Designing a minibinder against a leucine-rich repeat protein

The site posed a mixed chemical problem: an exposed strand edge needed backbone hydrogen-bond partners, while the surface around it set hydrophobic side chains among charged ones. The target was a leucine-rich repeat protein from Rubripirellula obstinata, possibly a single domain of it. All structures and binding outcomes here were predicted, and none was measured.

Target sequence: MQANVQCVYLRCLPANDNDLRAIGSFHRCEAIDLGGTDISDAGVHHLVGMTNLQYLFLWHTGISDASVDSITNLPQLQILSVYNTAITDHGVKILNRSLPNCLICLEDDRYLFGDYRDSEALNLFLAT

Starting binder: MMEVYREEEGVERLEFRDEDGEVRVTIYIYEDPDGRKIIIVENDPEEAGRFFRENPDDWEEFLAYIAR

Backbone model:
């Protein structure tokens, strides 16, 4: 079943790699916050089909440079947060080269997309 | 235990209560006329995360709900 989900904010919730199989089916999804969840590199593989993703937050997760290839296959990505992951400077250089229009966030900015509980995040959703 | 409330057209509020009946997590689902949805956890994310880690059946119910 394919849901028309555009934005999913699950930060700090116990989403794991298996859960991303279902979430990865949200092909029209433009923003997903998985920061602080239980995902690893295997889970990121499920996101490859989400070609409409513009914002992807993966801070405080178990991902590493092994996820870089999958992430570079997201053609519309504009913001990627990978603070406190095992992605190295080498992985960041590859990400910057492969996604030159994507801002790679390497600092503890849990509100880079804004607090999705406030009206600005909701208004952005409703404006689209 | 998850309860679903319809606040108004296009807005659902999901409440997750503990055994004492206290609401521990509140999640809003906003849906526009085109059927596009946004899902927002109202509580502090780390507190919501602790609740769901302690209550995995509630987590599974929530996931099943949003994936339908």

The 68-residue binder paired its fourth strand with target residues N4 to Y9. Its two helices lay against target L10 to D19, and its third strand reached target L122.

The first mutant changed D to G at position 32, in the third strand, and G to K at position 49, in the first helix. By the model's reckoning, it bound far more weakly than the starting design. D32 had only grazed target F125, and G49 target C12, L13 and P14. The mutant could not be placed reliably, and neither edit could be blamed alone.

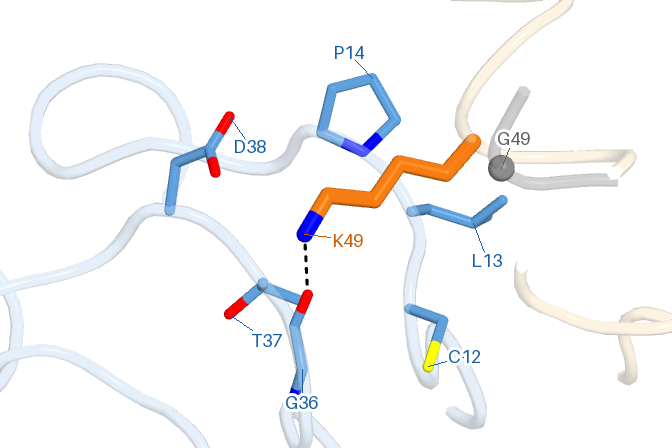
G to K at position 49, with the old side chain gray, the new one orange, and target residues including C12, L13 and P14 blue. The close-ups each come from a single predicted structure, whose polar contacts are dashed; a bond that most other predictions lack is treated as absent in the text.

Introduced into the running best, I to L at position 39 produced a predicted loss in binding. The backbone of this fourth-strand residue had hydrogen-bonded to target C7 and Y9, and the mutant's placement was uncertain. Isoleucine's beta-branching favors strands, which may have supported that pairing.

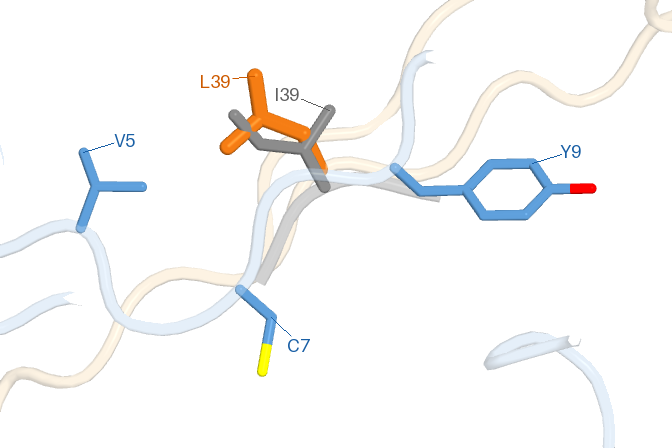
I to L at position 39, beside target V5, C7 and Y9.

Predicted affinity following R to W at position 53 turned out far lower. From the first helix, R53 had rested against target P14 and formed a salt bridge with target D38. Tryptophan offered bulk without the charge, and no dependable complex emerged.

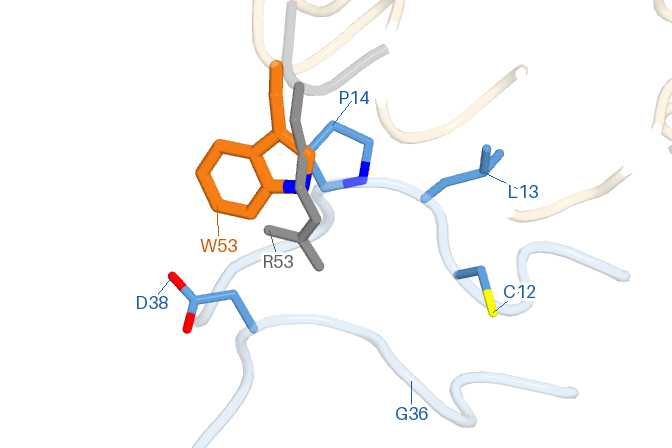
R to W at position 53, near target P14 and D38.

The model judged R to Q at position 53 a far weaker binder than the running best, and again could not settle on an arrangement. Glutamine is polar and flexible, but shorter than arginine and unable to make a salt bridge with target D38.

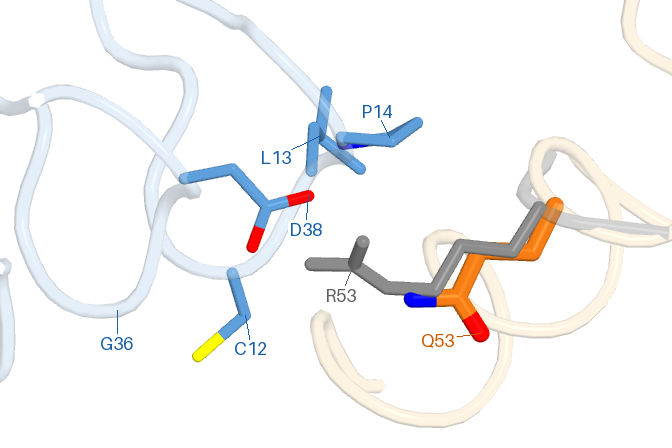
R to Q at position 53, with target P14 and D38.

Changing G to A at position 35, where the fourth strand began, produced about no net change in predicted binding. Glycine had scarcely met target N4. Alanine made a backbone hydrogen bond to it, but binder R36 lost its contact with N4, perhaps offsetting the gain. Glycine was kept.

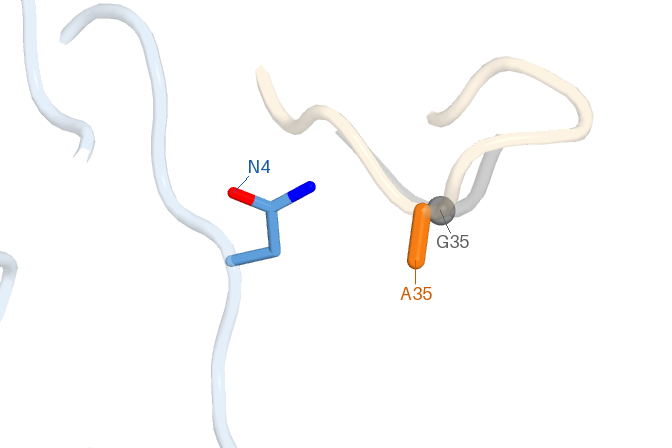
G to A at position 35, next to target N4.

Computed affinity following R to V at position 53 was far lower, with no trustworthy placement. Aromatic, polar and small aliphatic replacements had now fared alike, suggesting that arginine's reach and positive charge toward target D38 mattered.

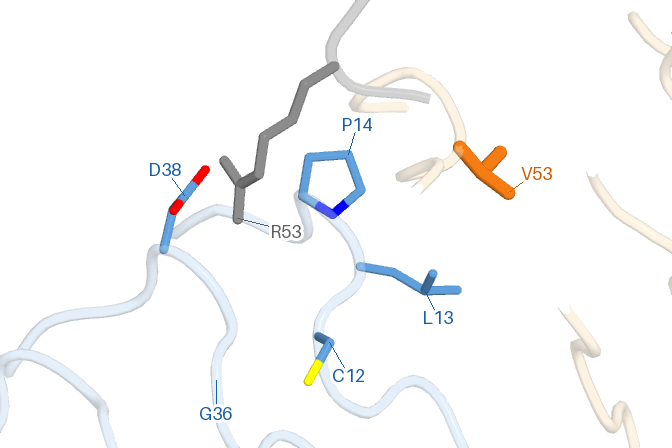
R to V at position 53, laid onto the earlier design's pose near target P14 and D38.

By the model's reckoning, L to Y at position 63 made a far weaker binder. Leucine had leaned on target D19 from the second helix. The mutant's binding mode was unresolved, so crowding by the larger ring was only a possible explanation.

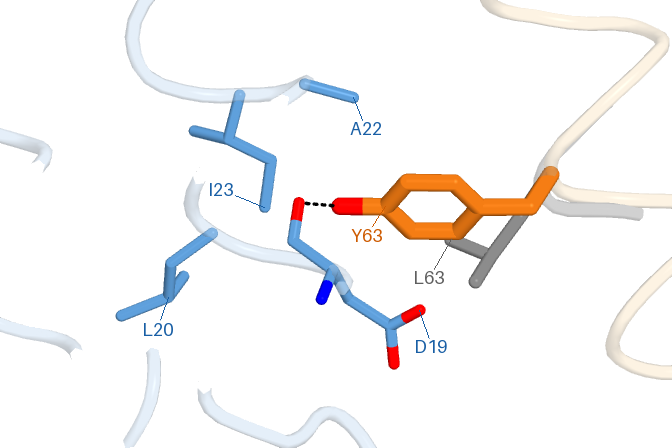
L to Y at position 63, facing target D19, A22 and I23.

Introduced together, Y to R at position 30 and F to R at position 62 produced a large predicted loss. Y30 in the third strand had touched target L122, and F62 in the second helix target L10. No reliable complex remained. Charges probably suited these leucines poorly, though the two effects were not separated.

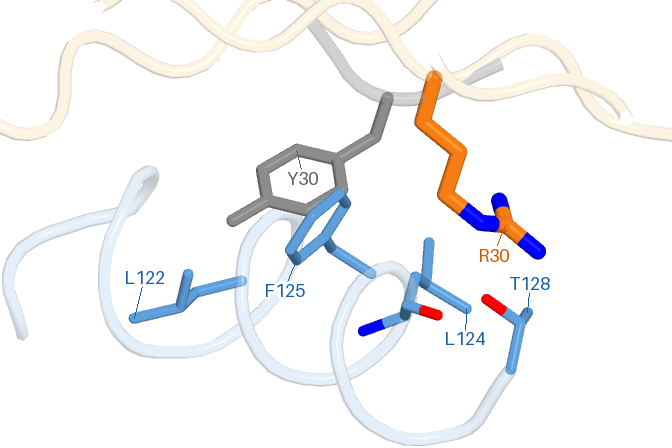
Y to R at position 30, near target L122 and F125.

Predicted affinity following R to E at position 36 and A to T at position 48 turned out far lower. R36 in the fourth strand had contacted target N4 and hydrogen-bonded to Q6, while A48 in the first helix just brushed target L13. With the mutant's placement in doubt, either the charge reversal or the beta-branched residue in a helix could have been responsible.

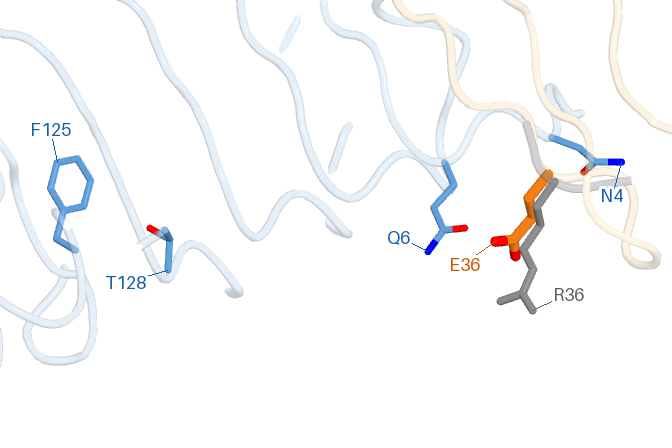
R to E at position 36, beside target N4 and Q6.

The mutant with G to F at position 35 and F to I at position 52 was modelled as a weaker binder. G35 had hardly touched target N4, whereas F52 in the first helix had covered target L13 and P14. No convincing arrangement showed whether adding one ring or removing the other cost more.

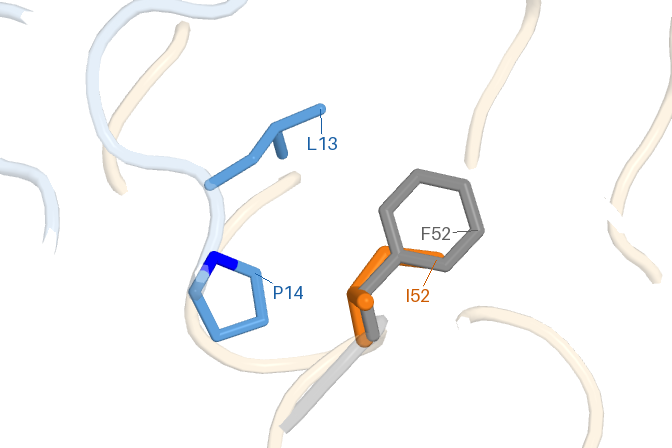
F to I at position 52, against target L13 and P14.

Introduced into the running best, K to Y at position 37 produced a predicted gain and was carried forward. Tyrosine kept lysine's backbone hydrogen bonds to target N4, Q6 and C7, and added side-chain contact with M1, N4 and V5. Binder I29, I66 and R68 also engaged target M1, although R36 lost contact with N4. The ring seemed to give the target's N-terminus a surface to settle on.

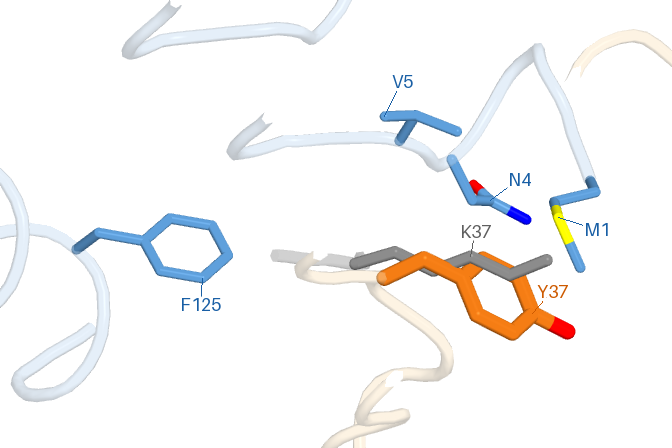
K to Y at position 37, with target M1, N4 and V5.

Modelled affinity following F to Y at position 52 was lower. Both rings lay against target L13 and P14, but elsewhere the hydrogen bonds from binder R36 to target Q6 and binder I39 to target Y9 disappeared, as did the contact of binder I66 with target M1. The added hydroxyl may have shifted the binder on this nonpolar patch.

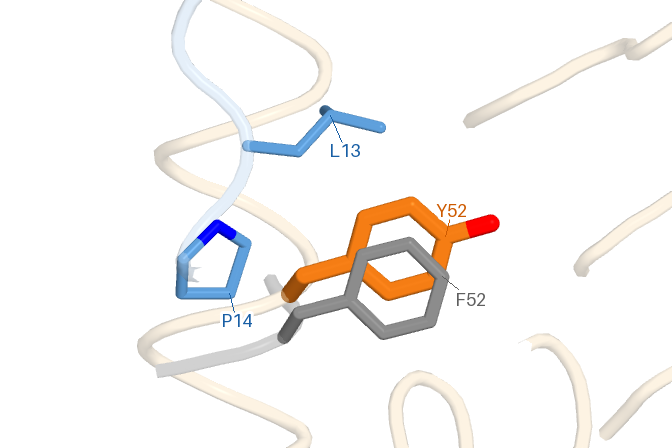
F to Y at position 52, over target L13 and P14.

By the model's reckoning, D to N at position 32 with R to N at position 36 gave a stronger binder, which became the running best. D32 had made no lasting target contact, and R36 had hydrogen-bonded to target Q6. Both asparagines touched target F125, with N36 still against Q6 but without that bond. Binder Y30 gained target L126, binder P33 gained target T128, and the backbone of binder G35 bonded to target N4. Neutral amides plausibly suited the phenyl ring better than charges, but the credit belonged to the pair.

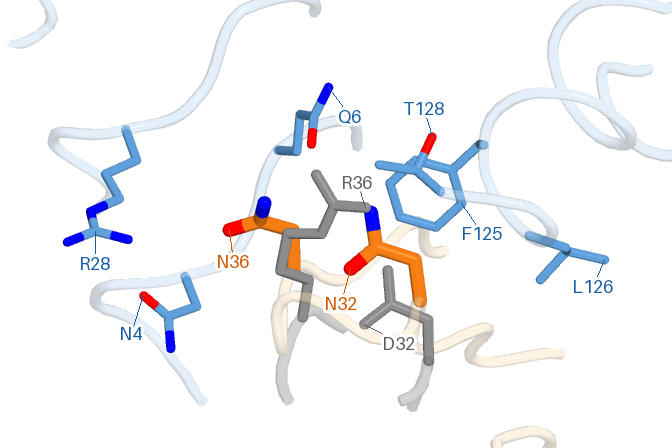
R to N at position 36 and D to N at position 32, near target Q6 and F125.

Changing A to T at position 67, late in the second helix, produced a predicted gain and was kept. Alanine had barely reached target Q2, A22 and F26, while threonine sat against A22 and F26, apparently filling spare room. Binder L63 gained target I23, although binder R68 lost its backbone bond to target M1.

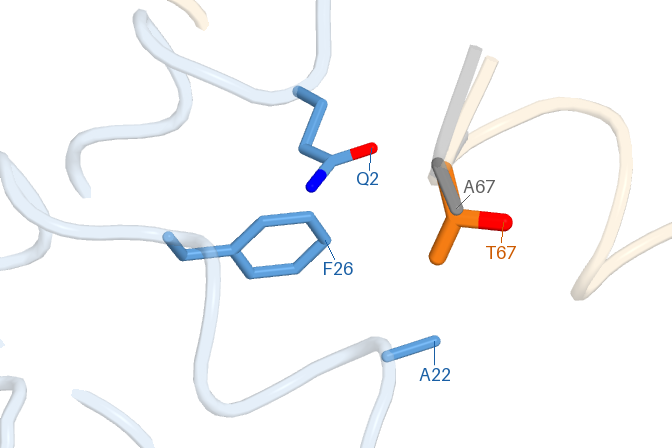
A to T at position 67, beside target A22 and F26.

Predicted affinity following N to R at position 36 and T to A at position 67 turned out lower. Arginine traded target F125 for N4 and a salt bridge with target E30, but also came against the like charge of target R28. Alanine gave up the close fit to target A22 and F26. Binder N32 gained a hydrogen bond to target Q6, while binder Y30, G35 and Y37 lost interactions with target L122, N4 and V5, respectively. Either reversal could have contributed.

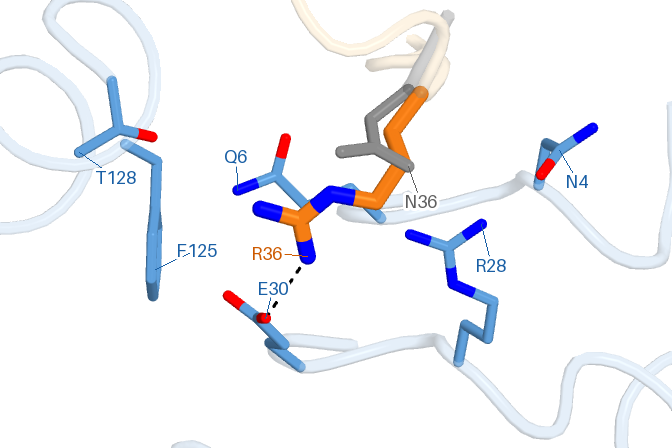
N to R at position 36, among target Q6, R28, E30 and F125.

The model rated V to P at position 41 a stronger binder, and it became the running best. Valine, at the end of the fourth strand, had only skimmed target Y9, L13 and R117. Proline rested against Y9. Proline often disrupts strands, but here it lay past the paired stretch, where its ring could plausibly stack on the tyrosine.

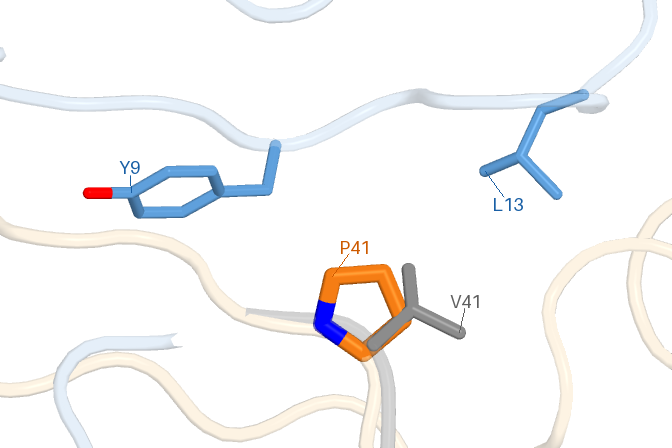
V to P at position 41, with target Y9 and L13.

Introduced into the running best, I to F at position 66 produced a predicted loss. In the second helix, isoleucine had touched target M1 and F26. Phenylalanine kept F26 and exchanged M1 for V8 and I23, while binder I29, I39 and L63 lost target M1, V8 and I23, respectively. The ring appeared to take over its neighbors' space.

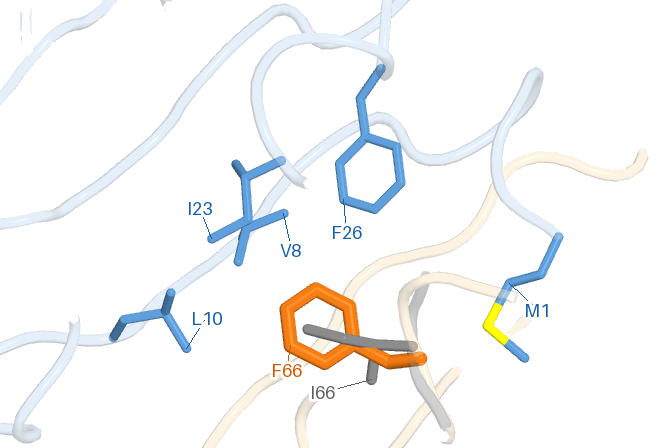
I to F at position 66, among target M1, V8, I23 and F26.

Computed affinity following P to K at position 33 was essentially unchanged. Both side chains touched target T128 from a binder loop, suggesting a tolerant position. Proline stayed.

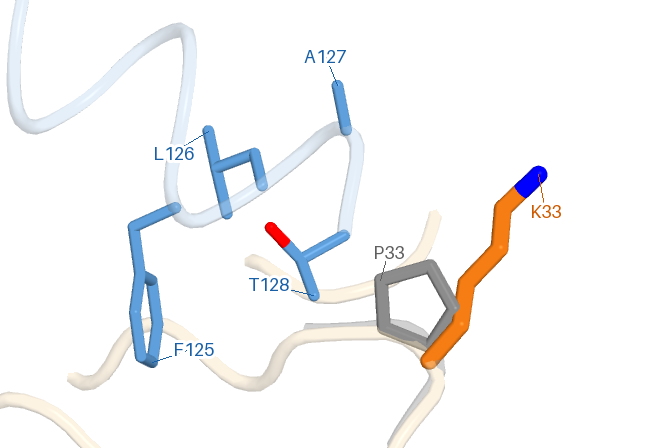
P to K at position 33, next to target T128.

The best design overall carried N32, N36, Y37, P41 and T67. It was predicted to bind far better than the starting design, with a confidently modelled interface.

Final binder: MMEVYREEEGVERLEFRDEDGEVRVTIYIYENPDGNYIIIPENDPEEAGRFFRENPDDWEEFLAYITR

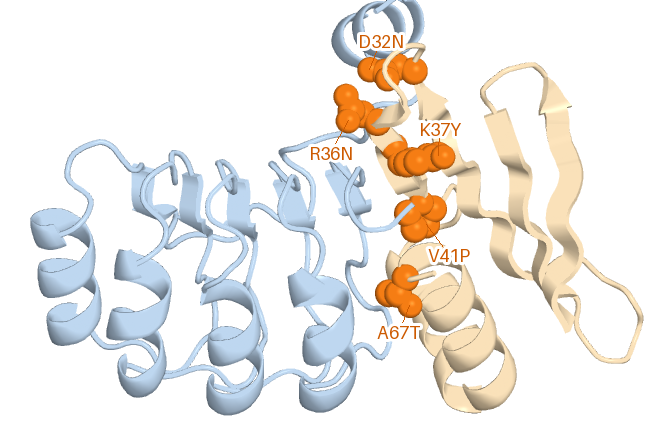
The final complex, with the target pale blue, the binder pale orange, and side chains that differ from the start as orange spheres.

For this target, the predictions favored a strand paired through binder positions 37 and 39, with tyrosine at 37 against target M1 and V5, isoleucine at 39, and proline at 41 against target Y9. From the helices, they favored arginine at 53 for target D38, phenylalanine at 52 over target L13 and P14, and moderately sized L63, I66 and T67 along the target surface from D19 to F26. Neutral asparagines at 32 and 36 were favored as a pair beside target F125. Binder W59 held target L13 to A15 and D19, but was never varied.

The predictions argued against uncharged replacements at 53, leucine at 39, a hydroxyl on the ring at 52, and aromatic bulk at 63 or 66. On the weaker evidence of paired edits, they also disfavored charge at 36 and arginines at 30 and 62, opposite the target's leucines.